Q: A loop tyrosine stands out in this site on the energy transducer TonB from Gemmatimonas sp. What does a minibinder need to fit the surface around it?

The target sequence is: MPDERPQMLNDDLPFRYPVAMYQRKVQGNVILRLFVDADGRVVPDSIRIAEPSGHAALDSAALAGASQLRFRPARLRGTPMAVVLRYPVHFRHPQGAPLPADSL

The starting binder is: MEPYIRQKKKIEGDKVYILVYLVDENGKEKLIKKYEVKKSELGLDEDELLDYSLVQYKFHLALRRKGKPSIFINQPPLPEIED

Predicted starting complex, target first:
């Protein structure tokens, strides 16, 4: 078990919310399962949807962006180590209704 | 290219921003929303400010304390290491 969590170093979320869906306030939460190696890189073949949003286009946008994530890797006593990460991707509109899963 | 919405974090002086852009078919960006809090409102040290997920989470909480609606919906859970 690492004692330092991965830190997501991107300044730019690599998830592209399609304008047509955003304008219609079509929202969703995607949970990805990612293998993040000891160099902080997402292994592309490891990317899986753990929990789909209910909208194929949003699920596809999450998958397409995940390989662009960059991390400072997890560490155990200063040594970098690989971890499996559950990564939430929330596609939301500021004026959209809250989703049931968003409570709490 | 299909147009899309993208989000960035920006830290400038004592301020932290979340910036939301519309990106058109040609890749041209237009700022459509800008959110701002003071660094001091996040309760994060300089190393922690590098972590987008943590900043976004704390940013959301800071806006909630000000009575503002959530911007990314917001209470996104932090990424979790799977045991």
């Amino acid at each position: 078990m690492p004692d330092e969590r991965p830190q997501m170093l991107n300044d730019d979320l690599p998830f592209r919310y399609p304008v047509a869906m955003y304008q219609r306030k079509v929202q969703g939460n995607v949970i990805l399962r990612l293998f993040v190696d000891a160099d902080g890189r997402v292994v592309p073949d490891s990317i899986r949807i753990a929990e789909p949003s209910g909208h194929a286009a949003l699920d596809s946008a999450a998958l397409a962006g995940a390989s662009q994530l960059r991390f400072r890797p997890a560490r155990l006593r200063g040594t970098p180590m690989a971890v499996v990460l559950r990564y939430p991707v929330h596609f939301r509109h500021p004026q959209g209704a809250p989703l049931p899963a968003d409570s709490l | 290219m299909e147009p899309y919405i993208r989000q960035k974090k920006k830290i400038e002086g004592d301020k932290v921003y979340i910036l939301v852009y519309l990106v058109d078919e040609n890749g041209k960006e237009k700022l459509i929303k800008k959110y701002e809090v003071k660094k001091s409102e996040l309760g994060l040290d300089e190393d922690e400010l590098l972590d987008y997920s943590l900043v976004q989470y704390k940013f959301h909480l800071a806006l909630r304390r000000k009575g503002k609606p959530s911007i990314f919906i917001n209470q996104p859970p932090l990424p979790e290491i799977e045991d």

A: Structures and binding effects here all come from a computer model, with nothing measured. That tyrosine is target Tyr17. The binder's first strand pairs with its backbone and those of target Asp11 and Leu13. Binder Tyr52 rests against target Met8, and the binder's tail follows the target strand from Val83 to Pro88.

Q: What does Ile71Arg do in the binder loop leading to that tail?

A: It ranks far lower than the start, which remains the working design. Ile71 only grazes target Pro94, and arginine makes fuller contact. However, the binder shifts, losing its contact with target Leu13 and hydrogen bonds to target Gln7 and Met8. Those losses probably outweigh the local gain.

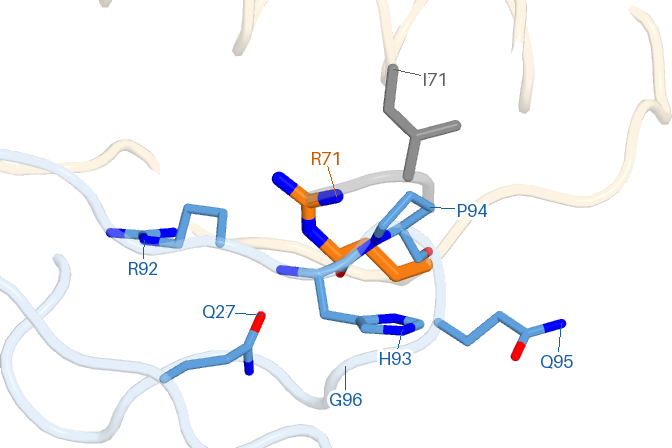
Ile71Arg near target Arg92, His93 and Pro94, with the old binder laid onto the new pose, the old side chain gray, the new one orange and target residues blue. Throughout, dashed lines are the polar contacts of just the one model drawn; some don't hold up in repeat predictions, and the text doesn't count them.

Q: And Glu80Trp, in the tail itself?

A: This mutant scores far below the start. The backbone hydrogen bond with target Arg86 survives, and the indole lies against target Ile31, Arg86 and Pro88. But the pose moves and binder Pro79 leaves target Pro88, suggesting that the large ring fits only by disturbing its surroundings.

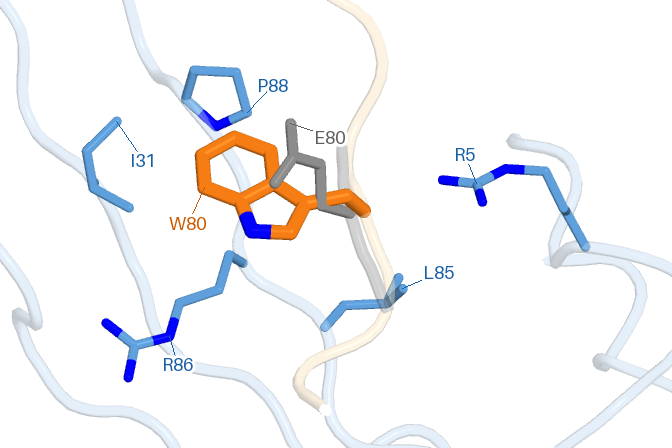
Glu80Trp beside target Ile31, Arg86 and Pro88.

Q: How does Asn74Ile fare?

A: Predicted binding is improved, and this becomes the working design. The loop asparagine hardly reaches target His90, whereas isoleucine nestles against target Leu13, Phe15 and Tyr17. Matching that hydrophobic patch is a likely source of the gain. Neighbouring binder Ile73 also gains contacts with target Tyr22 and Pro94 and a backbone hydrogen bond with target Arg92.

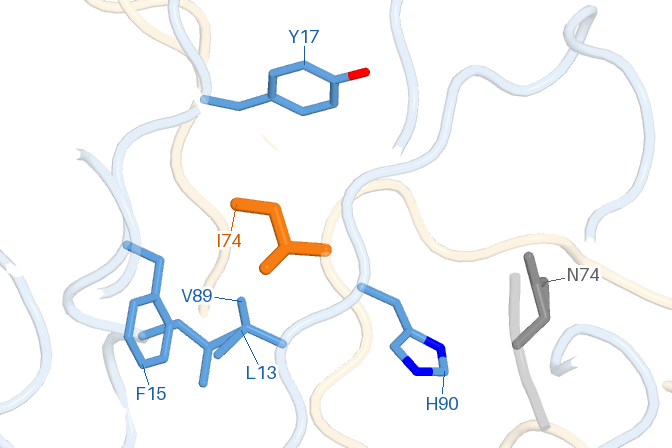
Asn74Ile with target Leu13, Phe15, Tyr17 and His90, the old binder laid onto the new pose.

Q: What about Gln75Lys, next door?

A: It is predicted to bind worse. Gln75 pairs backbone to backbone with target His90, while the lysine's backbone bonds to the histidine side chain instead. Binder Ile5 and Ile74 also lose touch with target Tyr17, so the loop may sit less snugly.

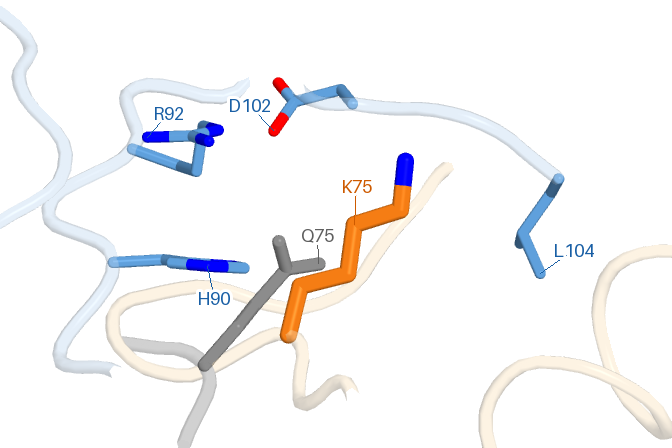
Gln75Lys near target His90 and Arg92.

Q: In another binder loop, what happens with Asp51Met?

A: The mutant ranks lower than the working design. Asp51 touches target Gln7 and accepts a hydrogen bond from the backbone of target Met8. Methionine keeps only the Gln7 contact, and binder Lys9 loses its salt bridge and backbone bond with target Asp11.

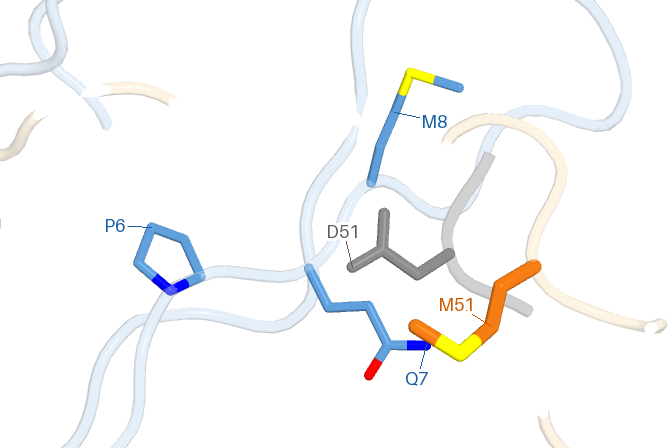
Asp51Met beside target Pro6, Gln7 and Met8.

Q: And Asp51Glu, which keeps the charge?

A: Predicted binding is reduced here too. Glutamate hydrogen-bonds to target Gln7 in place of Met8, and the binder's first strand loses backbone bonds with target Asp11 and Leu13. Charge alone seems insufficient when the side chain is longer.

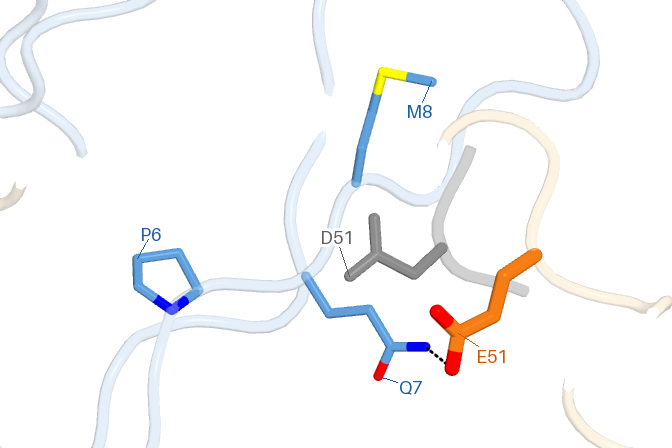
Asp51Glu beside target Pro6, Gln7 and Met8.

Q: Back in the tail, what does Pro79Asp do?

A: It scores below the working design. Proline lies against target Leu85 and Tyr87, with its backbone bonded to target Arg5. Aspartate adds a salt bridge to that arginine but gives up Leu85, and binder Ile74 slips off target Tyr17. The charge pair apparently cannot replace proline's nonpolar surface and stiffness.

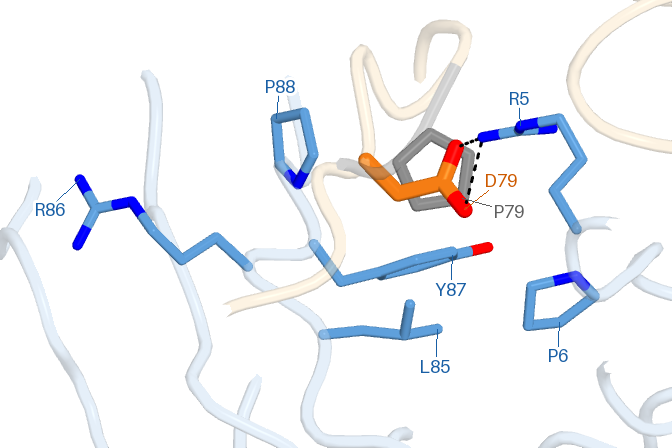
Pro79Asp with target Arg5, Leu85 and Tyr87.

Q: How does Asp51Asn compare?

A: The mutation is predicted to be deleterious. Though similar in size to aspartate, asparagine merely brushes target Met8, and the binder's first strand loses its hold on target Leu13. All three replacements forfeit the hydrogen bond to Met8 and disturb that strand, and either effect could contribute.

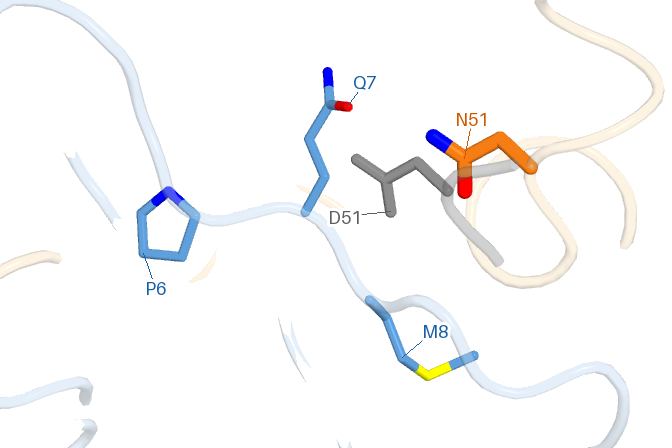
Asp51Asn beside target Pro6, Gln7 and Met8.

Q: What comes of Ile73Pro?

A: It ranks higher and joins Asn74Ile in the working design. Ile73 touches target Tyr17, Tyr22 and Pro94 and pairs with the backbone of target Arg92, whereas proline simply leans on Arg92. Binder Phe72 gains target His90 and Arg92, but binder Ile74 leaves its hydrophobic patch. These contacts do not readily explain the gain, though proline may usefully stiffen the loop.

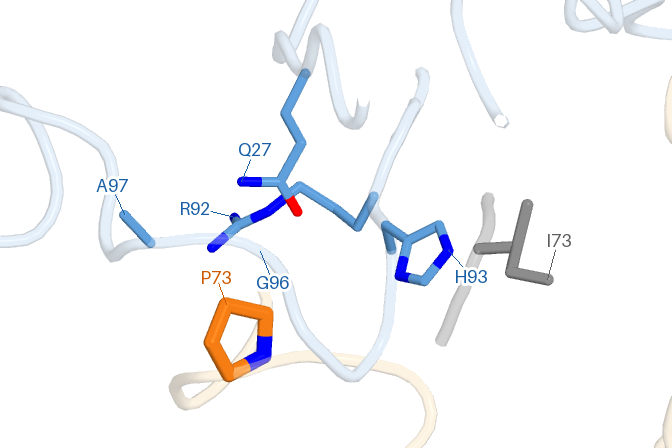
Ile73Pro near target Gln27, Arg92 and His93, the old binder laid onto the new pose.

Q: And a proline in the first strand, Ile5Pro?

A: Predicted binding is greatly reduced. Ile5 pairs with the backbone of target Tyr17 and touches target Val19 and Tyr22. Proline contacts both tyrosines but has no amide hydrogen, and the pairing disappears. Binder Pro3 and Leu22 also lose target Val19, consistent with this end of the strand coming loose.

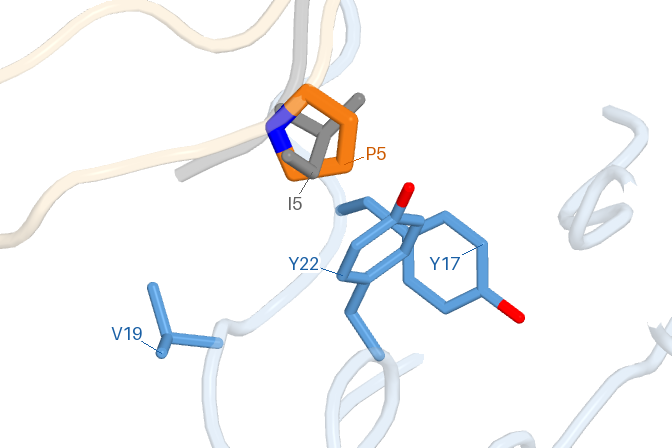
Ile5Pro with target Tyr17, Val19 and Tyr22.

Q: What is the effect of Leu50Lys?

A: It scores above the working design and is carried forward. Both residues only skim target Met8 and Leu9 from their loop, so direct contacts offer no explanation. Elsewhere, binder Pro73 now meets target Tyr17 and Tyr22, and binder Ile71 meets target Pro94, which may help. Binder Asp51 loses its bond to target Met8, so that bond appears dispensable here.

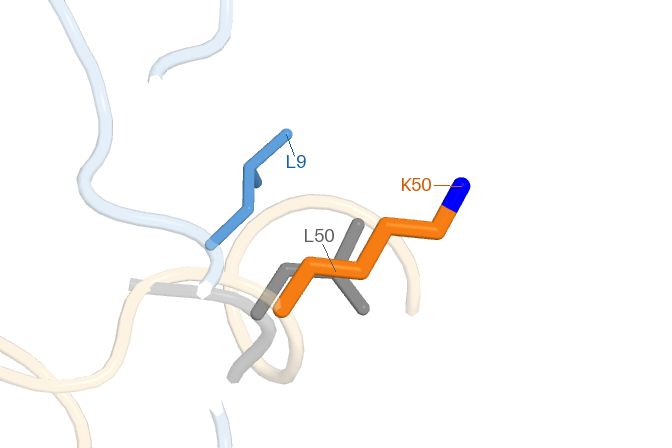
Leu50Lys beside target Leu9.

Q: Where does Pro76Arg land?

A: It ranks lower. This loop proline sits against target Leu13 and Tyr87. Arginine trades those contacts for a salt bridge with target Glu51, close to the like charge of target Arg86. Binder Pro73 also leaves target Tyr17 and Tyr22. Lost hydrophobic contact and repulsion are both plausible costs.

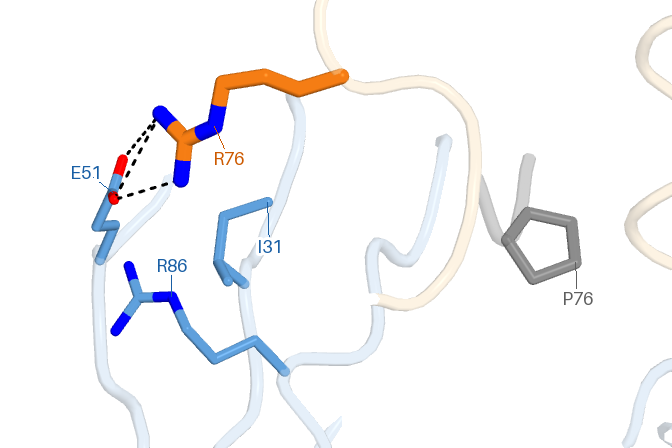
Pro76Arg with target Ile31, Glu51 and Arg86, the old binder laid onto the new pose.

Q: What if Pro73Ile restores the original residue?

A: The mutant is predicted to bind far worse. In the working design, Pro73 touches target Tyr17 and Tyr22 and has a backbone bond with target Arg92. With isoleucine, the binder cannot be placed reliably, so its contacts are unknown. Ile73 is compatible with a pose alongside binder Leu50, which suggests its effect depends on the rest of the sequence.

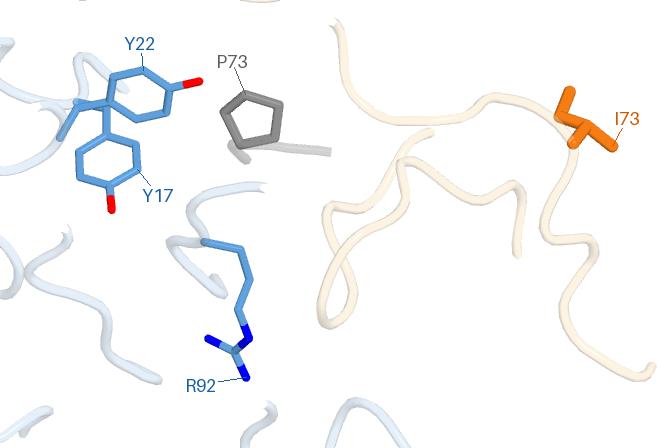
Pro73Ile near target Tyr17, Tyr22 and Arg92, the mutant laid onto the earlier design's pose.

Q: What does reversing a tail charge with Glu82Arg do?

A: Predicted binding is essentially unchanged, and Glu82 stays. The salt bridge with target Arg33 goes, and the new arginine approaches the positive target Arg86. Backbone pairing with target Val84 persists, however, and binder Glu80 gains a salt bridge to target Arg86, which may compensate.

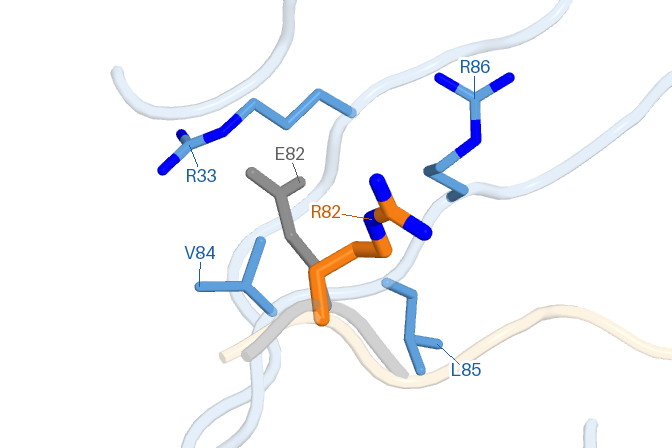
Glu82Arg with target Arg33, Val84 and Arg86.

Q: How about Tyr52Trp, in the binder's helix?

A: It scores far below the working design. Tyr52 pairs with the backbone of target Met8 and fits against target Met8, Asp11 and Leu13. Tryptophan still touches Met8 and Leu13 and bonds to the backbone of target Asn10 and Asp11, but the Met8 pairing is lost. The larger ring may push the main chain out of position.

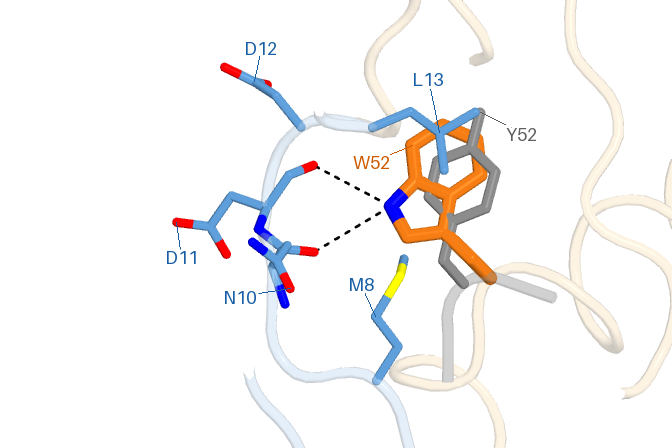
Tyr52Trp among target Met8, Asn10, Asp11 and Leu13.

Q: And Ile5Leu?

A: This mutation is predicted to be neutral and is not kept. Leucine preserves the backbone bond with target Tyr17 and the contacts with target Tyr17, Val19 and Tyr22. Set beside the proline result, this suggests that backbone pairing matters more than side-chain branching.

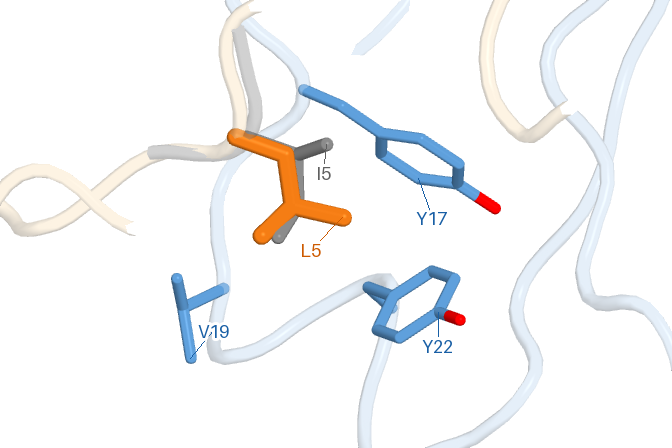
Ile5Leu with target Tyr17, Val19 and Tyr22.

Q: What about its neighbour, Tyr4Trp?

A: It ranks about level with the working design, so Tyr4 remains. Either aromatic ring rests against target Arg16, and the larger one finds no new partner.

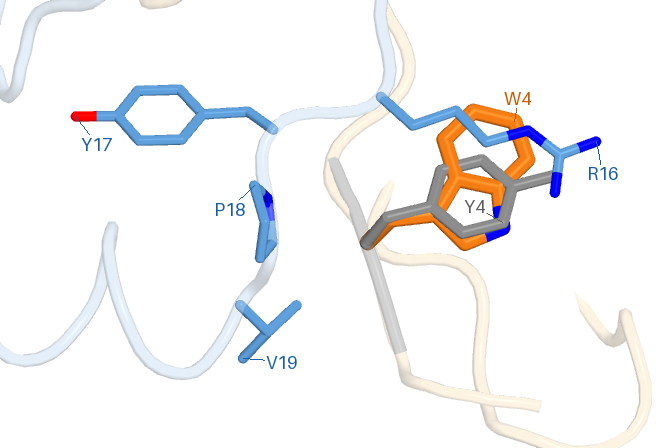
Tyr4Trp near target Arg16, Tyr17 and Pro18.

Q: Which design ranks highest overall?

A: The one carrying Leu50Lys, Ile73Pro and Asn74Ile. It scores far above the start, and its interface is predicted with confidence.

Its sequence is: MEPYIRQKKKIEGDKVYILVYLVDENGKEKLIKKYEVKKSELGLDEDELKDYSLVQYKFHLALRRKGKPSIFPIQPPLPEIED

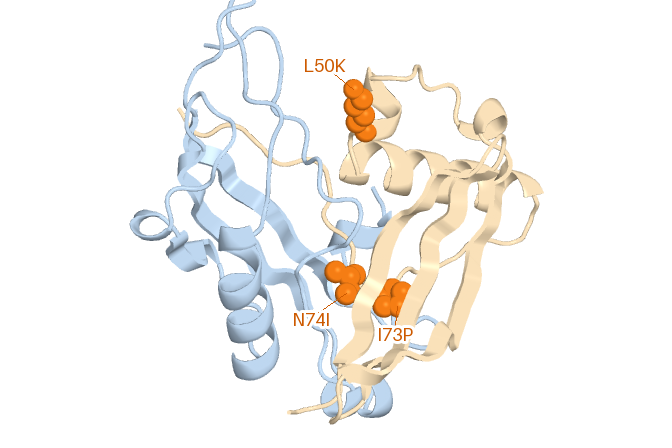
The whole final complex, with the target pale blue, the binder pale orange and the side chains from Leu50Lys, Ile73Pro and Asn74Ile as orange spheres.

Q: So what does this target want from a binder?

A: The predictions favor backbone pairing along two stretches of the target, supported by hydrophobic contact. Binder residues 3 to 9 follow target Val19 back to Asp11, with isoleucine or leucine at position 5 and either tyrosine or tryptophan at position 4. Binder residues 73, 75, 80 and 82 pair with target Arg92, His90, Arg86 and Val84, respectively.

Along that second stretch, they favor rigid or nonpolar binder side chains: Pro73 against target Tyr17 and Tyr22, Ile74 on target Leu13, Phe15 and Tyr17, and Pro76 and Pro79 around target Tyr87. Near target Met8, they prefer binder Asp51 and Tyr52, along with Lys50 for unclear reasons.

They disfavor proline at binder position 5, tryptophan at 52 or 80, arginine at 71 and lysine at 75. Salt bridges along the tail seem to count for less than fit: the one at binder position 82 can go with little predicted change, and those gained at 76 or 79 do not make up for losing a proline.